Designing a nanobody against an archaeal thioredoxin family protein

The target is a thioredoxin family protein from Candidatus Bathyarchaeota archaeon: MGVNSEMNVKVEVIGVSPPCQRCKTTEENAKKAAEKLAPEGINVEITKLNVAAQETISKYGVLASPAIAINGVVKIMGKVPDASVIERLIRQSITS

The starting nanobody, numbered sequentially along its chain, is: QVQLQESGGGLVQPGGSLRLSCAASGRTFDLLVDSWFRQAPGKEREFVAVAWYDYGGTFYADSVQGRFTVSRDDAKNTVYLQMNSLKPEDTAVYYCAIIVTYDGDVAERYWGQGTQVTVSS

Backbone model:
Amino acid sequence: MGVNSEMNVKVEVIGVSPPCQRCKTTEENAKKAAEKLAPEGINVEITKLNVAAQETISKYGVLASPAIAINGVVKIMGKVPDASVIERLIRQSITS
Amino acid sequence: QVQLQESGGGLVQPGGSLRLSCAASGRTFDLLVDSWFRQAPGKEREFVAVAWYDYGGTFYADSVQGRFTVSRDDAKNTVYLQMNSLKPEDTAVYYCAIIVTYDGDVAERYWGQGTQVTVSS
């Protein structure tokens, strides 16, 4: 199904470990956005990062939890975004 | 807009202590994160410490674990870095960085201008 790599978007869901409810909701909303975009040929790869991990701090510095990064750019932090907001941010990342 | 005033730096002997302050003023905000970074001459800025007030966690760089403590005074909109058992390698400019929100909106980051800490051997 995801054989067209022309529209690949990497989404990192950044939160605490073990995840709090806000972190879980953010991940669920990212998955909903990915499901909505897949029929349009947009392949979203979702990975999770720990806000307190050395690798996260090296890459993004200190963030508020939860946060969403899209193609290596933090787009929102400190708020649980609705799936429609995440969808819009993903679409914007493709056109810029 | 939020403005940060850092203070508490200076010259101290090895083994000594300092408490850095980062006082916020301006627009009313909710504090989400207090963090500290430092930059020694000729080196890149490095992470020192963080407190996440939303979920209550803290994290420290290995080099300062057990010696440094982050805290805050909610009534004064001031965050602190307590530095104990200071070593010459702690010599650096220390920067506070806070992340705030306004009425639950998207969070914003603010940096202080830095304060010099010198630990003389």

All structures and binding changes here are computational predictions, not experimental observations.

D54Y moves predicted binding downward from the reference, meaning the best design so far, which for now is the starting one. The binder's D54, in CDR2, forms a salt bridge with R22 on a target helix. Tyrosine has no charge to offer the arginine and finds no lasting contact of its own, so losing that pairing is the likely cost. D54 stays.

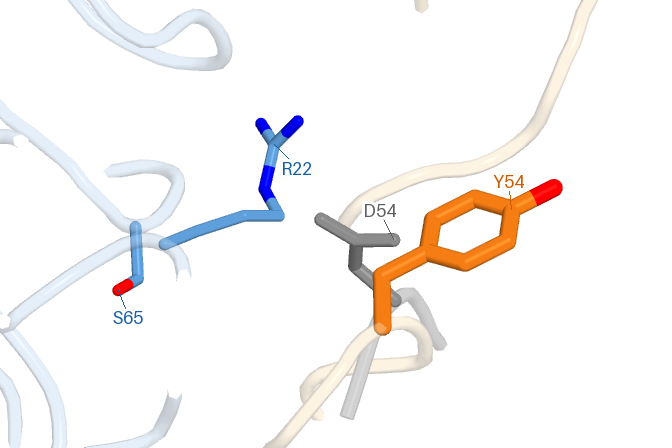
D54Y beside target R22 and S65, with the old side chain in gray, the new one in orange and target residues in blue. Only one of the repeated predictions is pictured each time, with dashes for its possible hydrogen bonds; a bond that most other predictions lack is treated as absent in the text.

The mutant containing I99R is predicted to bind much more loosely. The binder's I99, in CDR3, rests against target L63, A64 and M77, all nonpolar. With arginine there, the model cannot place the nanobody reliably, so the new contacts are unknown. A long, charged side chain is probably hard to bury on such a greasy patch.

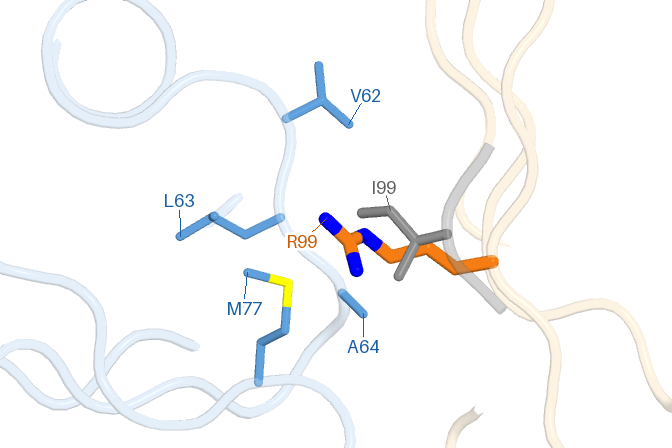
I99R with target V62, L63, A64 and M77.

In this binder, G104D leaves predicted binding about where it was. This CDR3 position only grazes target K79, whether it holds glycine or aspartate. An acid near a lysine looks promising on paper, but no salt bridge forms in the model. The reference keeps its glycine.

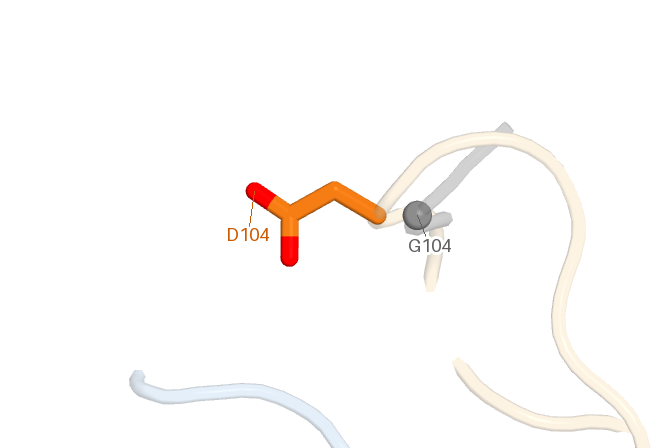
G104D, with no target residue near enough to be drawn.

For I99Y, predicted affinity declines from the reference. Tyrosine still lies against target L63, A64 and M77, and it also reaches V62, touching it and hydrogen bonding to its backbone. Meanwhile, the binder's R109 loses its own hydrogen bond to that backbone, and the binder's Y55 slips off target S65. The larger ring seems to win its contacts at the expense of others, so I99 stays.

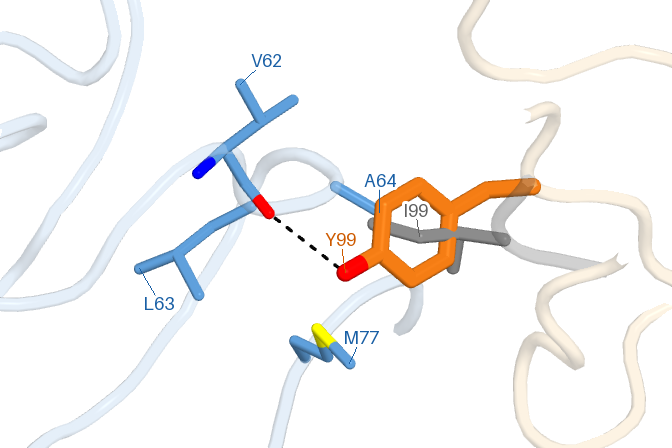
I99Y with target V62, L63, A64 and M77.

Carrying S35L, the modelled complex appears less stable than the reference. The binder's S35, in CDR1, sits against target V62, as do its F37, F47 and V50. Leucine might seem a natural partner for valine, but the mutant's binding position is uncertain. My guess is that this well-filled pocket has no room for a larger side chain.

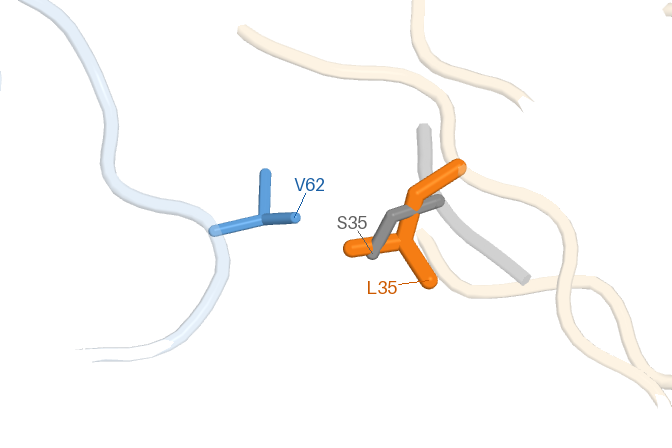
S35L next to target V62.

I99T sends predicted binding sharply downward. Threonine branches like isoleucine but is shorter and carries a hydroxyl, and no dependable arrangement of the complex emerges. Together with arginine and tyrosine, this suggests that the patch formed by target L63, A64 and M77 needs both a nonpolar partner and a close fit.

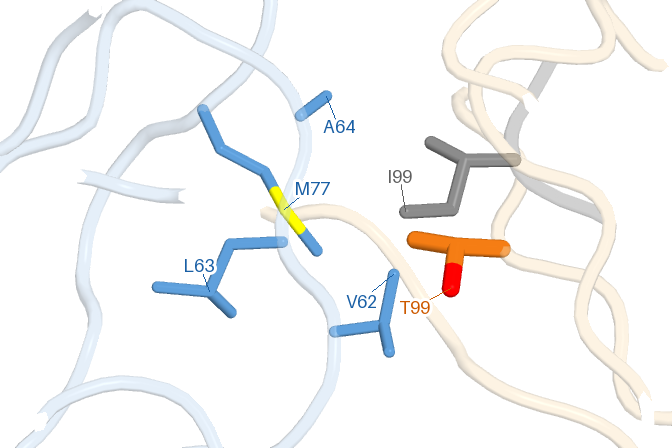
I99T with target V62, L63, A64 and M77.

The sequence containing L32E, S35I and W52L is expected to bind far more loosely. In the reference, the binder's L32 touches target A64 and its S35 touches target V62. Its W52, in CDR2, covers target V51 and A52 and hydrogen bonds to the backbone of L63. The mutant cannot be positioned with confidence. Added charge, crowding and loss of the indole ring could each hurt, but their shares cannot be separated.

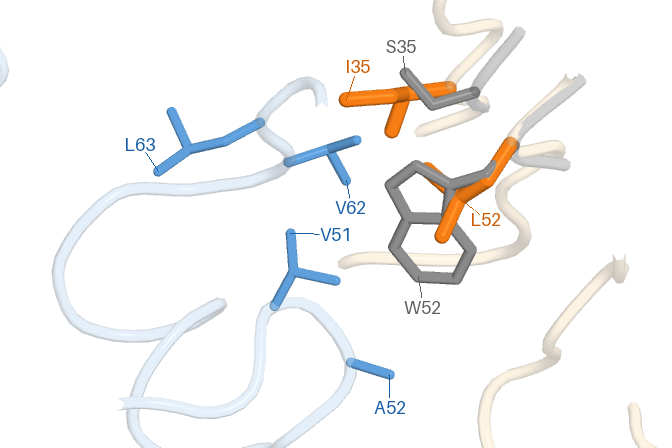
W52L and S35I overlaid on the reference's pose, with target V51, A52, V62 and L63.

In this binder, G57L boosts predicted binding, and the mutant becomes the reference. Glycine at this CDR2 position has no stable contact, and leucine only brushes target V16. More happens elsewhere: the binder's Y55 gains a hydrogen bond to target S65, and its D105 gains a salt bridge with target K79. Replacing a flexible glycine may help settle CDR2, though the direct contact is too light to explain much.

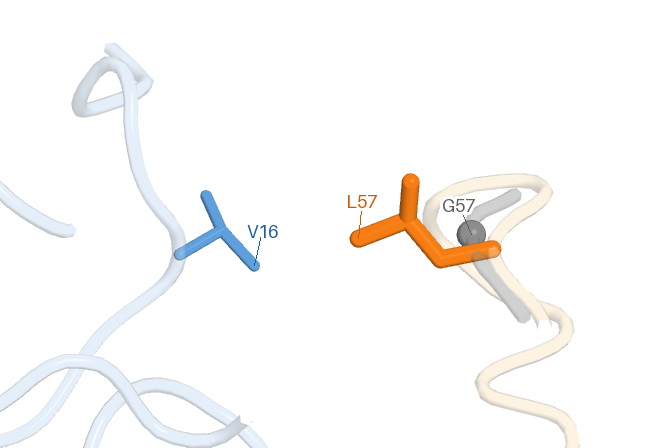
G57L near target V16.

With D105G, predicted affinity shows no real departure from the reference. This CDR3 change removes the salt bridge with target K79. The binder's I99 also loses contact with target V62, its V106 with target I76, and its A107 loses a backbone hydrogen bond with target M77. The contacts do not explain why so little follows, although exposed salt bridges are often worth little in water. The reference keeps D105.

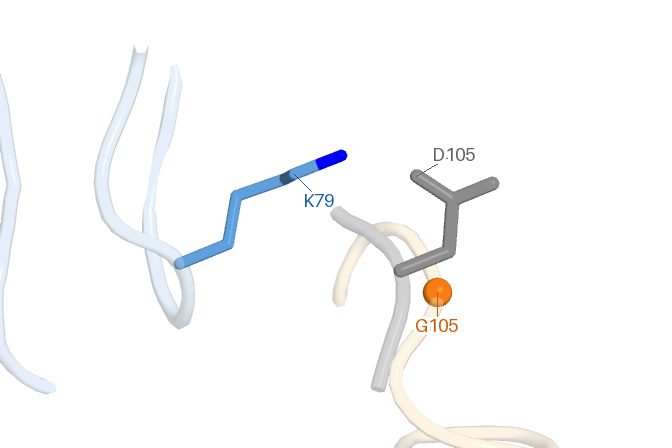
D105G beside target K79.

Carrying A107G, the modelled complex appears more stable, and this mutant is the new reference. The binder's A107, in CDR3, both touches M77 on a target strand and forms a backbone-to-backbone hydrogen bond with it. Glycine gives up the side-chain contact but keeps the bond. Elsewhere, the binder's L32 regains contact with target A64, while its I99 moves off target V62. Dropping the methyl group may let the loop lie more comfortably along the strand.

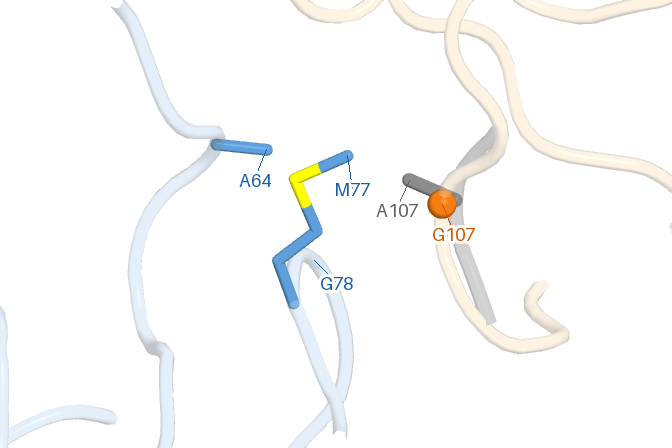
A107G with target A64, M77 and G78.

Together, V50F, Y55R and G104A push predicted binding far downward, and the model finds no convincing placement. In the reference, the binder's V50 touches target V62, and its G104 skims target K79. Its Y55 lies against target V16, C20 and S65 and hydrogen bonds to R22 and to S65, including its backbone. Phenylalanine could crowd V62, and the new arginine could repel target R22, but no single change can be blamed.

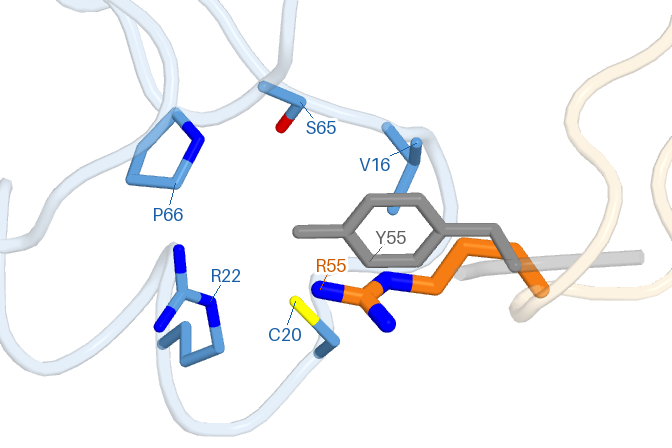
Y55R with target V16, C20, R22, S65 and P66.

The mutant containing W52G is predicted to bind much more loosely. Glycine replaces none of the tryptophan's contacts with target V51, A52 and the L63 backbone. Its neighbors rearrange: the binder's D54 now meets target A64, and its Y55 picks up target V51 while losing C20 and its hydrogen bonds to the R22 and S65 side chains. The tryptophan therefore seems both to grip the target and to hold the rest of CDR2 in position.

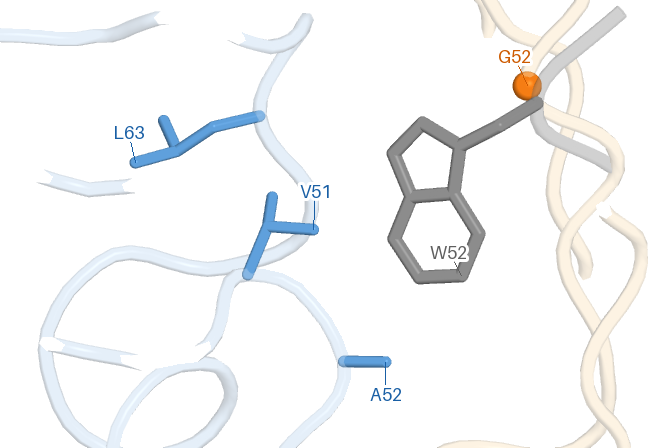
W52G with target V51, A52 and L63.

In this binder, I99N greatly reduces predicted binding and leaves the arrangement of the complex in doubt. Asparagine is not far from isoleucine in size, but its amide needs hydrogen bond partners that the side chains of target L63, A64 and M77 are poorly suited to provide. This fits the earlier changes here, where smaller polar, larger aromatic and charged side chains all fall short of isoleucine.

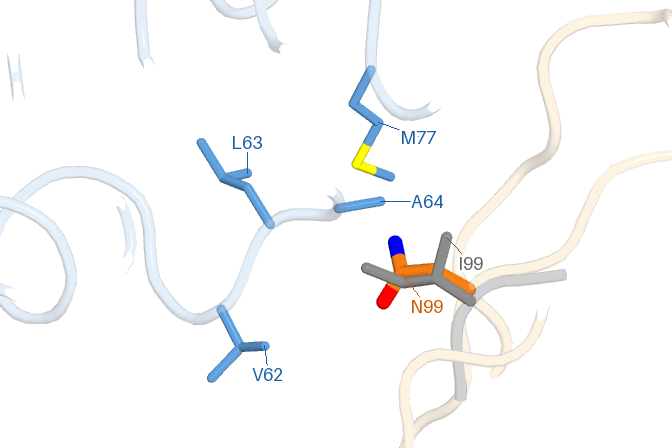
I99N overlaid on the reference's pose, with target V62, L63, A64 and M77.

For V33T, predicted affinity stays level with the reference. Valine and threonine have nearly the same shape, and either one at this CDR1 position rests against target A64. A hydroxyl is evidently tolerated here, unlike at binder position 99, perhaps because it is less buried. With nothing gained, V33 stays.

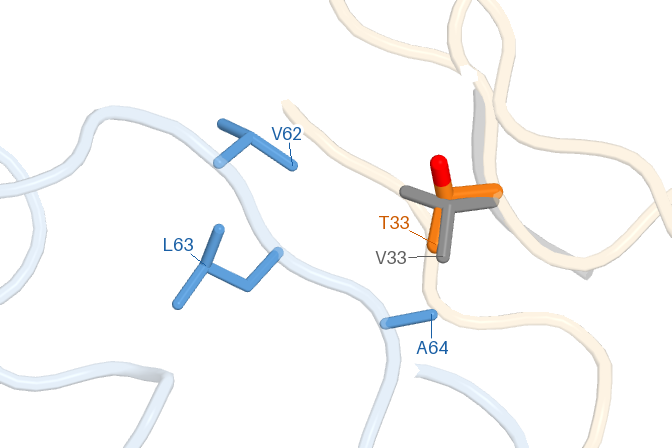
V33T with target V62, L63 and A64.

Carrying W52L, I99M and G107S, the modelled complex appears far less stable, with no trustworthy structure to inspect. Leucine lacks the indole that bonds to the backbone of target L63. Methionine is nonpolar but more flexible than isoleucine, and serine restores a side chain beside target M77. Earlier single changes show that all three binder positions matter, so this mutant cannot tell us whether methionine alone would do.

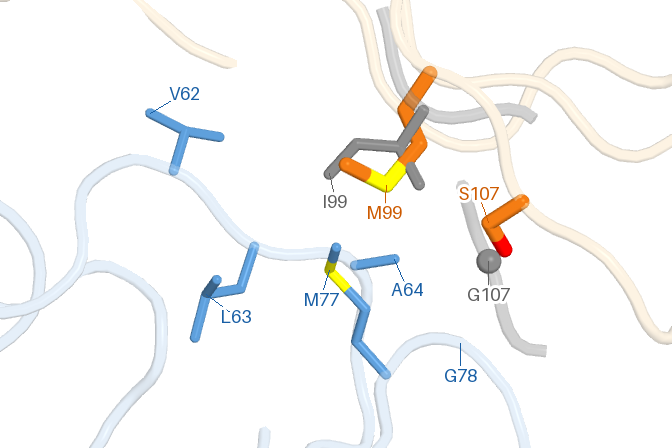
I99M and G107S with target V62, L63, A64, M77 and G78.

The combination of L32Y, Y55R and R109G takes predicted binding steeply downward, and where the nanobody sits becomes unclear. It enlarges the binder residue against target A64 and again puts an arginine near target R22. It also removes the CDR3 side chain of R109, which in the reference leans on target M77 and hydrogen bonds to the V62 backbone. Y55R now features in two weaker mutants, which makes it a suspect, but it has not been tested alone.

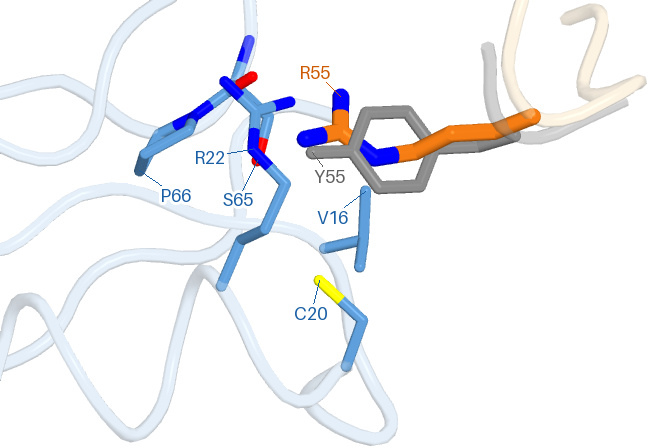
Y55R overlaid on the reference's pose, with target V16, C20, R22, S65 and P66.

The sequence containing V33A, S35T and W52Y is expected to bind far more loosely. Each change looks mild: a smaller residue against target A64, an extra methyl against target V62, and a different aromatic ring over target V51 and A52. Even so, the model cannot settle on a binding position. Tyrosine may not reproduce the tryptophan's bond to the target L63 backbone, but the other changes could contribute as well.

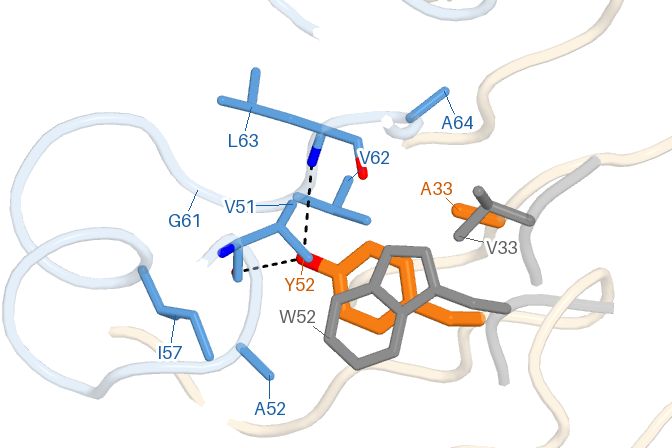
W52Y and V33A with target V51, A52, I57, G61, V62, L63 and A64.

Tried again, now alongside G107, D105G does not appreciably alter predicted binding. The salt bridge with target K79 gives way to glancing contact with target G78 and K79, and the binder's L32 leaves target A64. Getting the same result in two backgrounds suggests that this salt bridge adds little overall. The reference is unchanged.

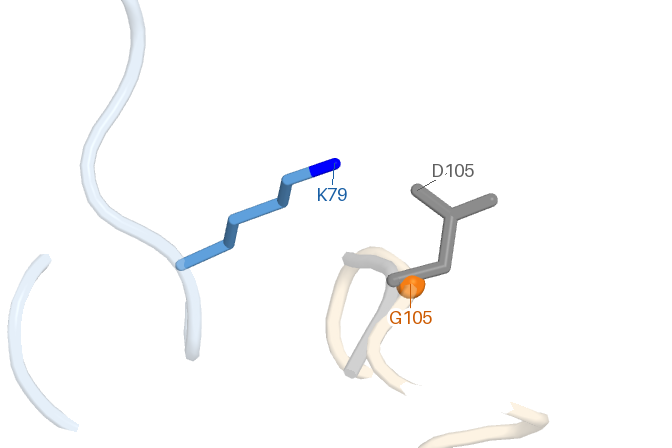
D105G beside target K79.

With D34S, D105G and V106P together, predicted affinity improves, and this mutant becomes the reference. Binder position 34, in CDR1, has no lasting target contact as either aspartate or serine, and G105 again only skims target G78 and K79. The binder's V106 lies against target K79, whereas P106 meets the nonpolar I76 on the target strand. Proline may stiffen CDR3 in a useful shape, and removing D34 may help indirectly. D105G is neutral alone, but the gain cannot be assigned to any one change.

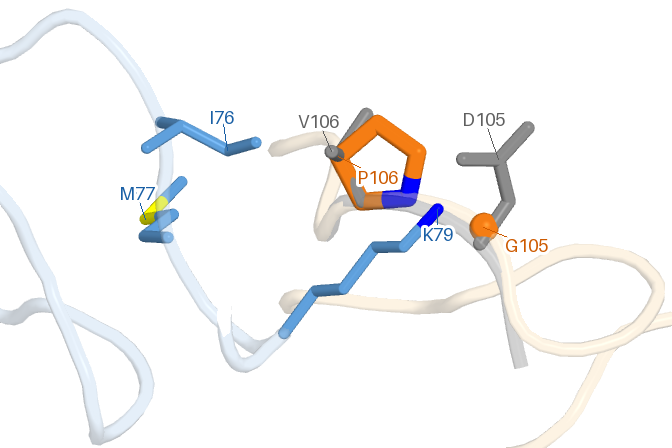
V106P and D105G with target I76, M77 and K79.

That mutant is the best design overall, with a confidently modelled interface and far better predicted binding than the start. It carries D34S, G57L, D105G, V106P and A107G: QVQLQESGGGLVQPGGSLRLSCAASGRTFDLLVSSWFRQAPGKEREFVAVAWYDYGLTFYADSVQGRFTVSRDDAKNTVYLQMNSLKPEDTAVYYCAIIVTYDGGPGERYWGQGTQVTVSS

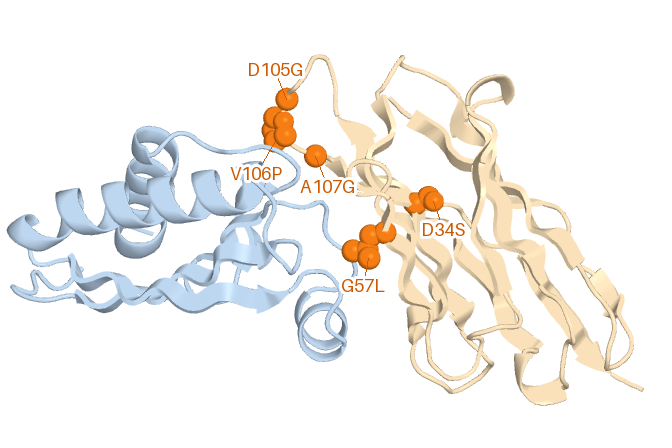
The whole final complex, with the target in pale blue, the binder in pale orange and the side chains that differ from the start as orange spheres.

For this target, the predictions favor a close, mostly nonpolar fit around its V62, L63 and A64 loop and nearby M77. Isoleucine is the best residue tested at binder position 99. Target V62 is enclosed by the binder's small S35 and hydrophobic F37, F47 and V50, while the binder's F47 and F59 cover target I57. The binder's R109 bonds to the V62 backbone, and either valine or threonine at position 33 suits target A64.

In CDR2, the predictions favor tryptophan at 52, covering target V51 and A52 and bonding to the L63 backbone, and an acid at 54 facing target R22. They also favor keeping Y55 against target V16, C20, R22 and S65, although it was only changed in combinations. The gains come from around this core: leucine at binder position 57, glycine at 107 with its backbone paired to target M77, and P106 against target I76 together with S34 and G105.

Going by the predictions, avoid polar, charged or oversized side chains at binder position 99, added bulk at 35, and loss of W52 or D54. Expect little from acids aimed at target K79.